The target was a SnoaL-like protein from Actinomycetes.

Target sequence: MAGLEKIEYFDDRYTKARAALGGSLPSAEQISDIFERWFTALNTHDTDTLLTLVTDDIVVEDPSMMGRNSRGHDDFRLFSEITYTAFPDMRFEATTAPLIALDGNRIVVPWRGTATFTGYIDRWPPENPAPRVDGTGKQWTLEGTDTYEFRGGLISWWRISFDFFDMSQQVGLLPGGDA

Starting binder sequence: RERLRRIVEQLRRFADFLKDQYRSRTGEDVDYDFRFRRRRGPPITIPADDLDDLLEYPDDDIVSVPIEYRRRRR

All structures and binding effects described here were computed, not measured in a laboratory.

The first variant combined E56D, in the binder's second helix, with P66V, in its third strand. Glu56 had made no lasting target contact, and Pro66 had grazed target Asp134. The variant was predicted to bind far better, and both substitutions were kept. Their own contacts were unchanged, but binder Ser64 gained a hydrogen bond to target Asp134, and binder Leu18 reached target Leu173. Valine may have regularized the strand, although neither substitution was tested alone.

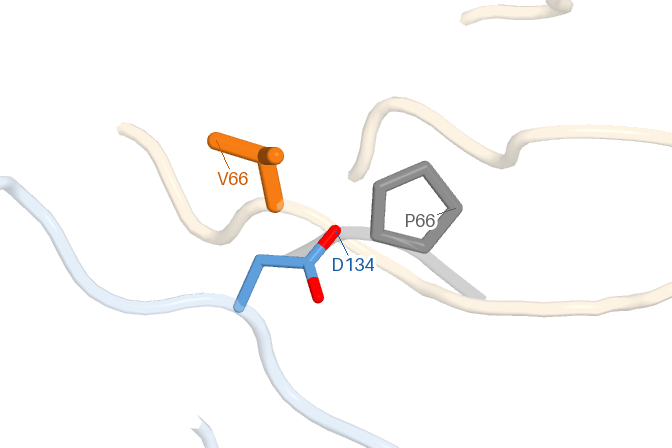
P66V is shown near target Asp134, with the old side chain gray, the new one orange and target residues blue. Each close-up shows one of several predicted models, with close polar atoms joined by dashes; the text counts only contacts that most of the models share.

E68Q and Y69F altered the same strand, where Glu68 had no persistent contact and Tyr69 lay against target Gly172, Leu173, Leu174 and Pro175. With these substitutions, the binder was predicted to hold the target less firmly than the best design so far. Phe69 retained all four contacts, while binder Gln10 lost its hydrogen bond to the target Asn128 backbone. The local contacts did not explain the decline.

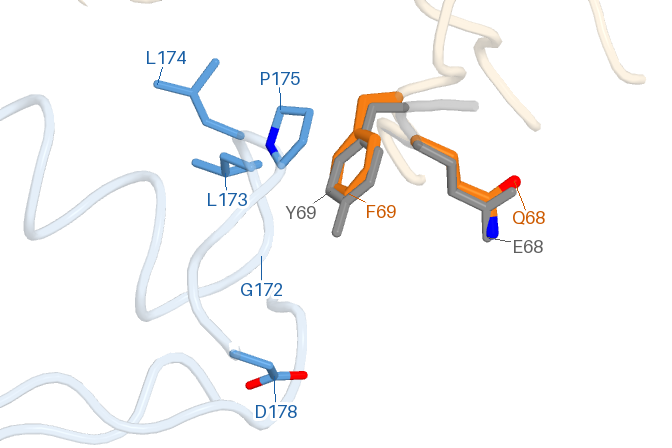
Y69F and E68Q are shown with target Gly172, Leu173, Leu174, Pro175 and Asp178.

Y32F removed a first-strand hydroxyl that had hydrogen-bonded to the backbone of target Leu173. The binder ended up with better predicted binding, and the substitution was carried forward. Phe32 rested against target Leu174 instead, suggesting that nonpolar packing suited this site better than the polar bond.

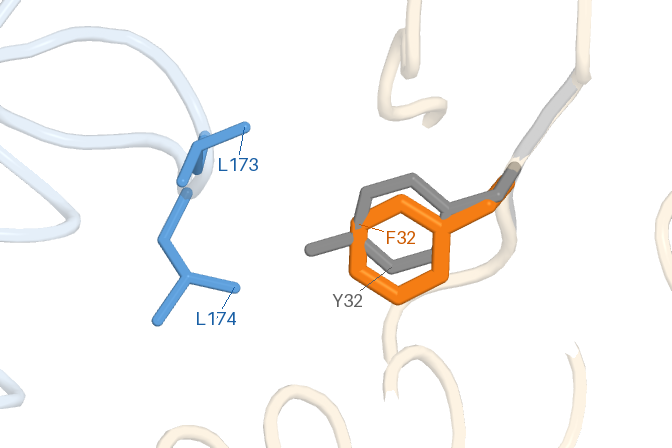
Y32F is shown with target Leu173 and Leu174.

R6H changed a first-helix residue touching target Asn128, and V30Y a loop residue touching target Pro175. This variant was predicted to bind far worse and was dropped. His6 added a hydrogen bond to the target Pro129 backbone, while Tyr30 bonded to the target Leu173 backbone and met Leu174 and Pro175. However, binder Phe32 lost target Leu174, and binder Gln10 lost its hydrogen bond. The larger Tyr30 may have displaced Phe32.

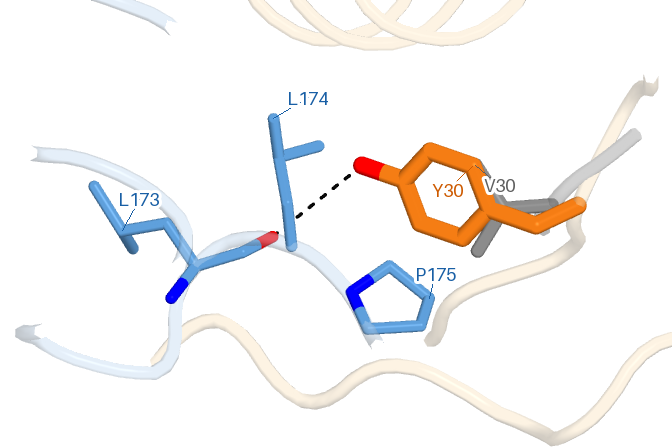
V30Y is shown with target Leu173, Leu174 and Pro175.

R25V replaced a first-helix arginine that formed a salt bridge with target Asp163 and leaned on target Phe165. With R25V, the modelled hold on the target was much weaker. Val25 still touched Phe165, but the salt bridge vanished, as did binder Thr26's contact with that ring. The site probably needed arginine's charge and reach.

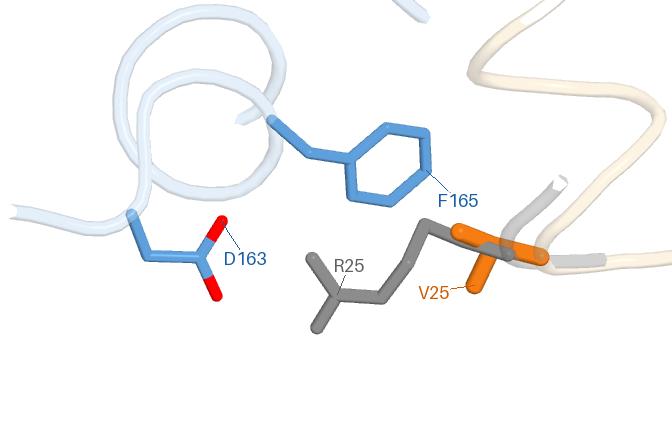
R25V is shown with target Asp163 and Phe165.

Q10R was paired with Y69F. In the first helix, Gln10 had bonded to the target Asn128 backbone and touched Ala130, while Tyr69 covered target Gly172 through Pro175. The binder ended up with far worse predicted binding. Arg10 bonded to the backbones of both target Trp124 and Asn128, and Phe69 kept the tyrosine's contacts, although binder Thr26 lost target Phe165. The extra hydrogen bond brought no net benefit, and the cause of the loss was unclear.

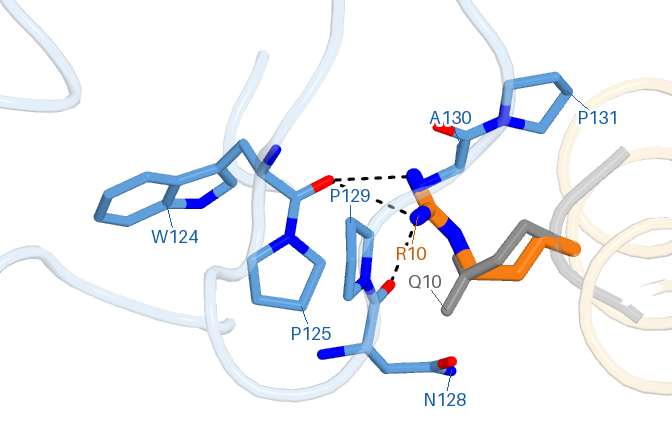
Q10R is shown with target Trp124, Pro125, Asn128, Pro129, Ala130 and Pro131.

V66I and E68V changed the third strand, where Val66 brushed target Asp134 and Glu68 had no regular partner. The variant was predicted to bind far worse and was discarded. It could not be placed reliably on the target, so no new contacts could be assigned. Added bulk or the lost charge may have disturbed the strand.

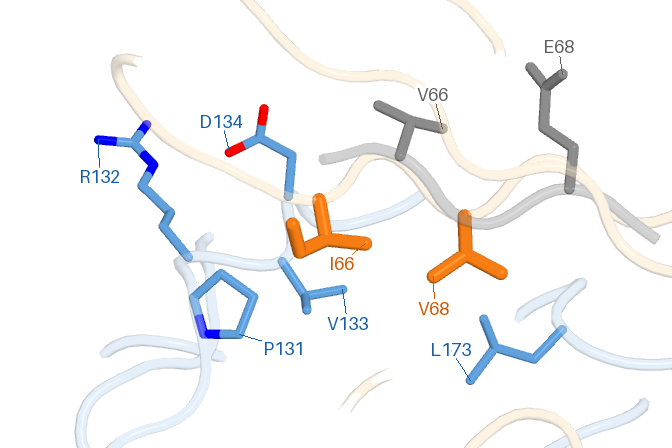
V66I and E68V, laid onto the earlier design's pose, are shown with target Pro131, Arg132, Val133, Asp134 and Leu173.

I7V shortened a first-helix residue lying on target Pro131. It came with V65P, at a third-strand residue that touched target Val133 and formed backbone-to-backbone hydrogen bonds with target Arg132 and Asp134. With both, the binder was expected to hold the target far less firmly. Val7 still met Pro131, but Pro65 lost the Arg132 bond, and several first-helix contacts shifted. Proline has no amide hydrogen to donate, which probably weakened the backbone pairing, though I7V may have contributed.

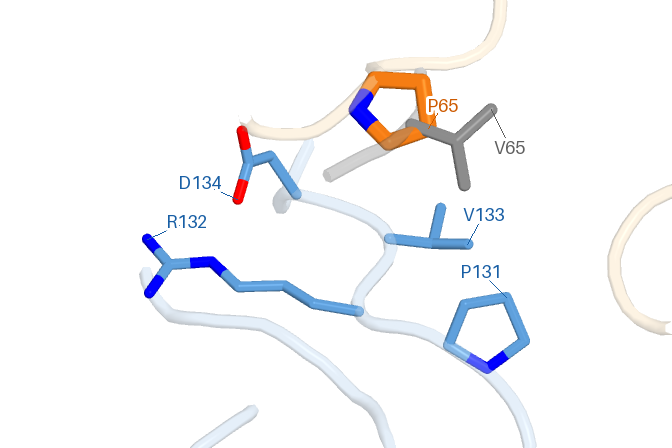
V65P is shown with target Pro131, Arg132, Val133 and Asp134.

Q10A and Q21L both lay in the first helix, where Gln10 bonded to the target Asn128 backbone and Gln21 only skimmed target Phe165. Predicted binding ended up about as good as before, and the pair was not adopted. Ala10 lost the hydrogen bond, whereas Leu21 settled against target Phe164 and Phe165. New hydrophobic packing may have offset the loss, or both changes may have mattered little.

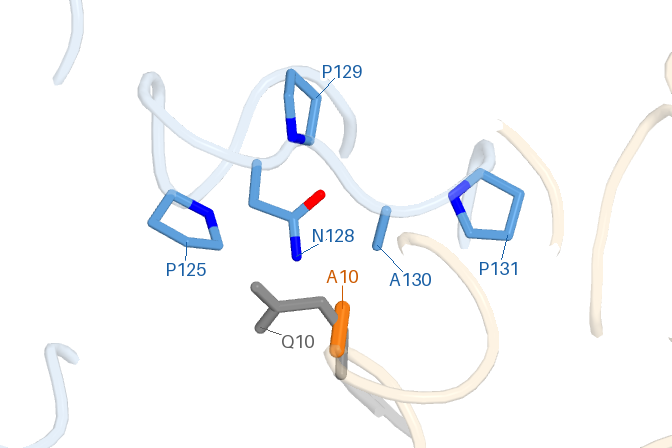
Q10A is shown with target Pro125, Asn128, Pro129, Ala130 and Pro131.

L11F and R25Y put aromatic rings into the first helix, replacing Leu11 on target Pro131 and Arg25 on target Asp163 and Phe165. The variant was predicted to bind far worse and was rejected. No dependable bound arrangement emerged. Like valine, tyrosine could not supply the salt bridge, but its effect was not separable from that of Phe11.

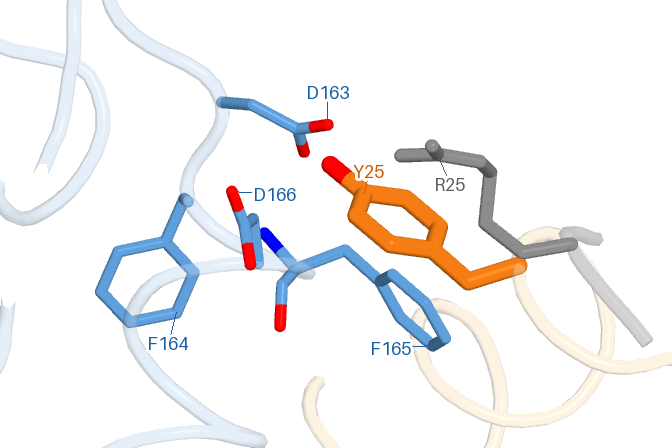
R25Y, laid onto the earlier design's pose, is shown with target Asp163, Phe164, Phe165 and Asp166.

Q10H alone replaced the glutamine that engaged target Asn128 and Ala130. With Q10H, the binder was predicted to hold the target less firmly. His10 lost both contacts and turned to target Pro125, while binder Leu11 came away from target Pro131. Since the alanine-containing variant had tolerated losing the hydrogen bond, an awkward fit of the ring may have mattered too.

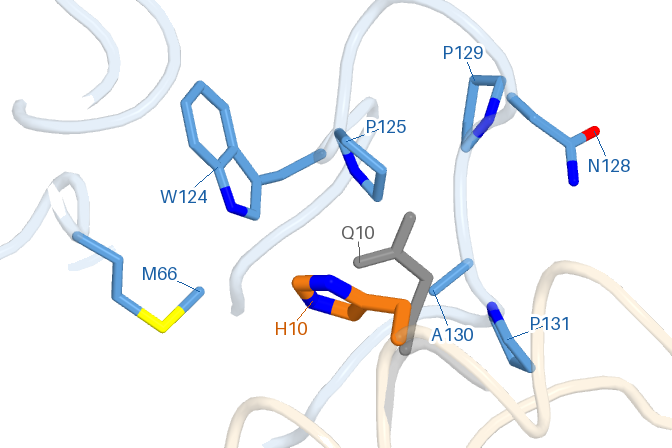
Q10H is shown with target Met66, Trp124, Pro125, Asn128, Pro129, Ala130 and Pro131.

V65Y enlarged the third-strand valine that touched target Val133 and paired with the backbone of Arg132 and Asp134. The binder ended up far worse in predicted binding. Tyr65 spread across target Pro131, Arg132 and Val133 but, like proline, lost the Arg132 hydrogen bond. Binder Ile67 also lost target Val133, and binder Phe14 and Tyr69 lost target Leu173. The ring probably pushed the strand away.

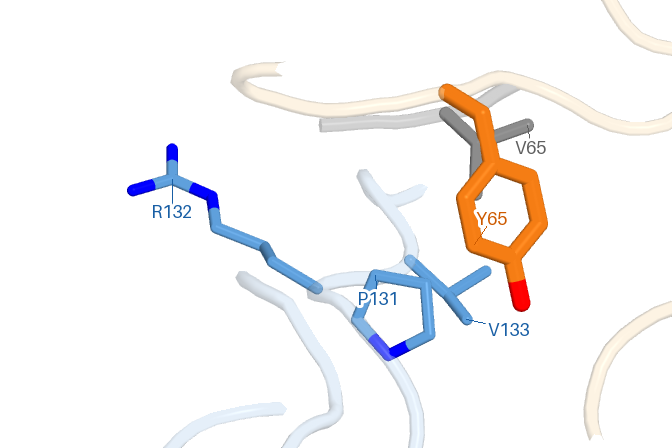
V65Y is shown with target Pro131, Arg132 and Val133.

V63R and I67V altered third-strand residues that, respectively, grazed target Arg132 and rested on target Val133. The variant was predicted to bind better and became the best design so far. Arg63 still only brushed Arg132, and Val67 lightly touched target Val133 and Leu173. In the first helix, binder Gln21 gained target Phe164, while binder Phe14 lost target Met66 and Leu173. These mixed changes did not account for the improvement.

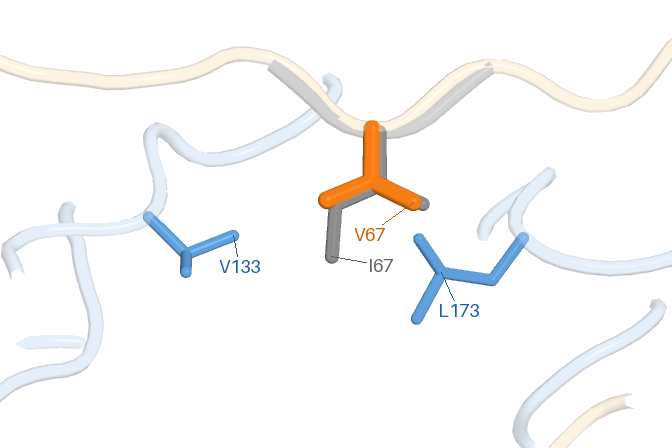
I67V is shown with target Val133 and Leu173.

V30W and V66Y enlarged the loop valine on target Pro175 and the third-strand valine beside target Asp134. With these substitutions, the computed hold on the target was far weaker, and the binder had no well-defined position. Both sites had now been enlarged twice with poor results, suggesting limited room, although always alongside another substitution.

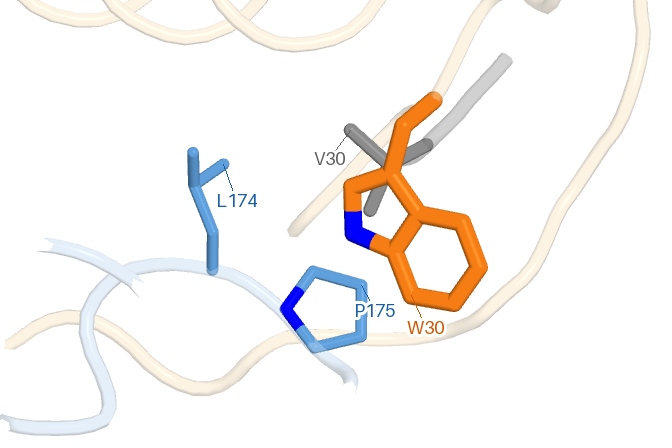
V30W is shown with target Leu174 and Pro175.

L11F was next made alone, at the first-helix leucine lying on target Pro131. The binder ended up with much poorer predicted binding. Phe11 still touched Pro131, so the contacts offered no explanation, though the ring may have fitted the binder's own packing badly. This substitution could also have sufficed for the decline seen with R25Y.

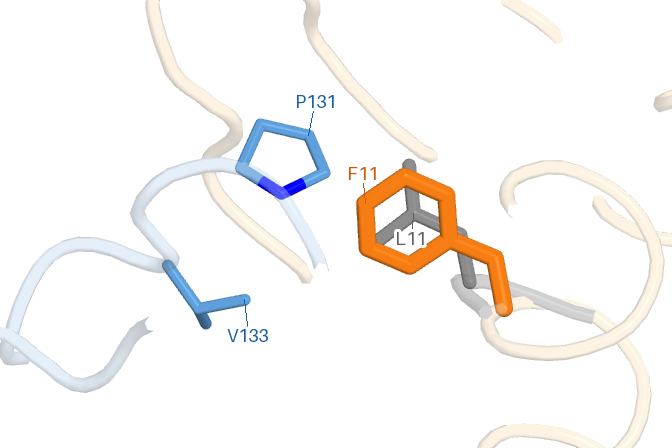
L11F is shown with target Pro131 and Val133.

S64P replaced the third-strand serine that lay against target Arg132 and hydrogen-bonded to target Asp134. The variant was predicted to bind far worse and was dropped. Pro64 lost both interactions and only grazed target Pro131. Removing the hydroxyl and constraining the backbone probably disrupted the strand's fit.

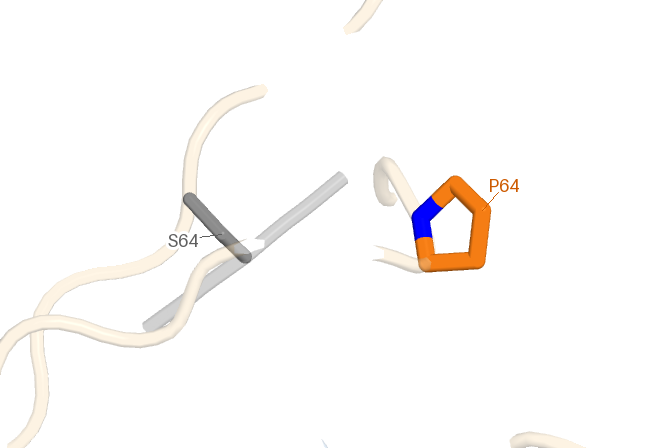
S64P is shown with the old binder laid onto the new pose and no target residue close enough to be drawn.

The best design overall carried Y32F, E56D, V63R, P66V and I67V. It had a confidently modelled interface and was predicted to bind far better than the starting binder.

Final binder sequence: RERLRRIVEQLRRFADFLKDQYRSRTGEDVDFDFRFRRRRGPPITIPADDLDDLLDYPDDDIRSVVVEYRRRRR

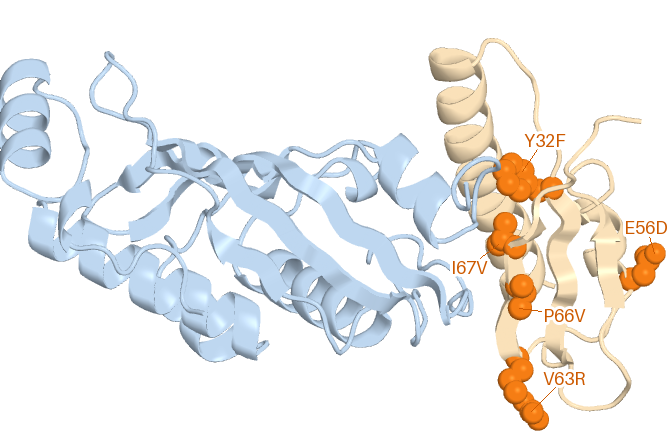
The final complex is shown with the target pale blue, the binder pale orange and side chains that differ from the start as orange spheres.

The predictions favored a binder strand paired with the target's Arg132–Asp134 loop, with serine at binder position 64 to bond to Asp134 and a compact valine at 65 to preserve the backbone hydrogen bonds. Along the binder's first helix, they favored Gln10 at target Asn128, leucine rather than phenylalanine at 11 against target Pro131, and Arg25 spanning target Asp163 and Phe165. The target's Leu173–Pro175 stretch appeared to suit nonpolar packing from binder Val30, Phe32 and the ring of Tyr69.

The predictions disfavored proline at binder position 64, an aromatic ring at 11 or 65, histidine at 10 and loss of the salt bridge at 25. Less certainly, because other substitutions accompanied them, they also disfavored proline at 65 or 66, larger residues at 30 or 66, and removal of Glu68 or the Tyr69 hydroxyl. Additional contacts generally did not improve predicted binding when they came at the expense of existing ones.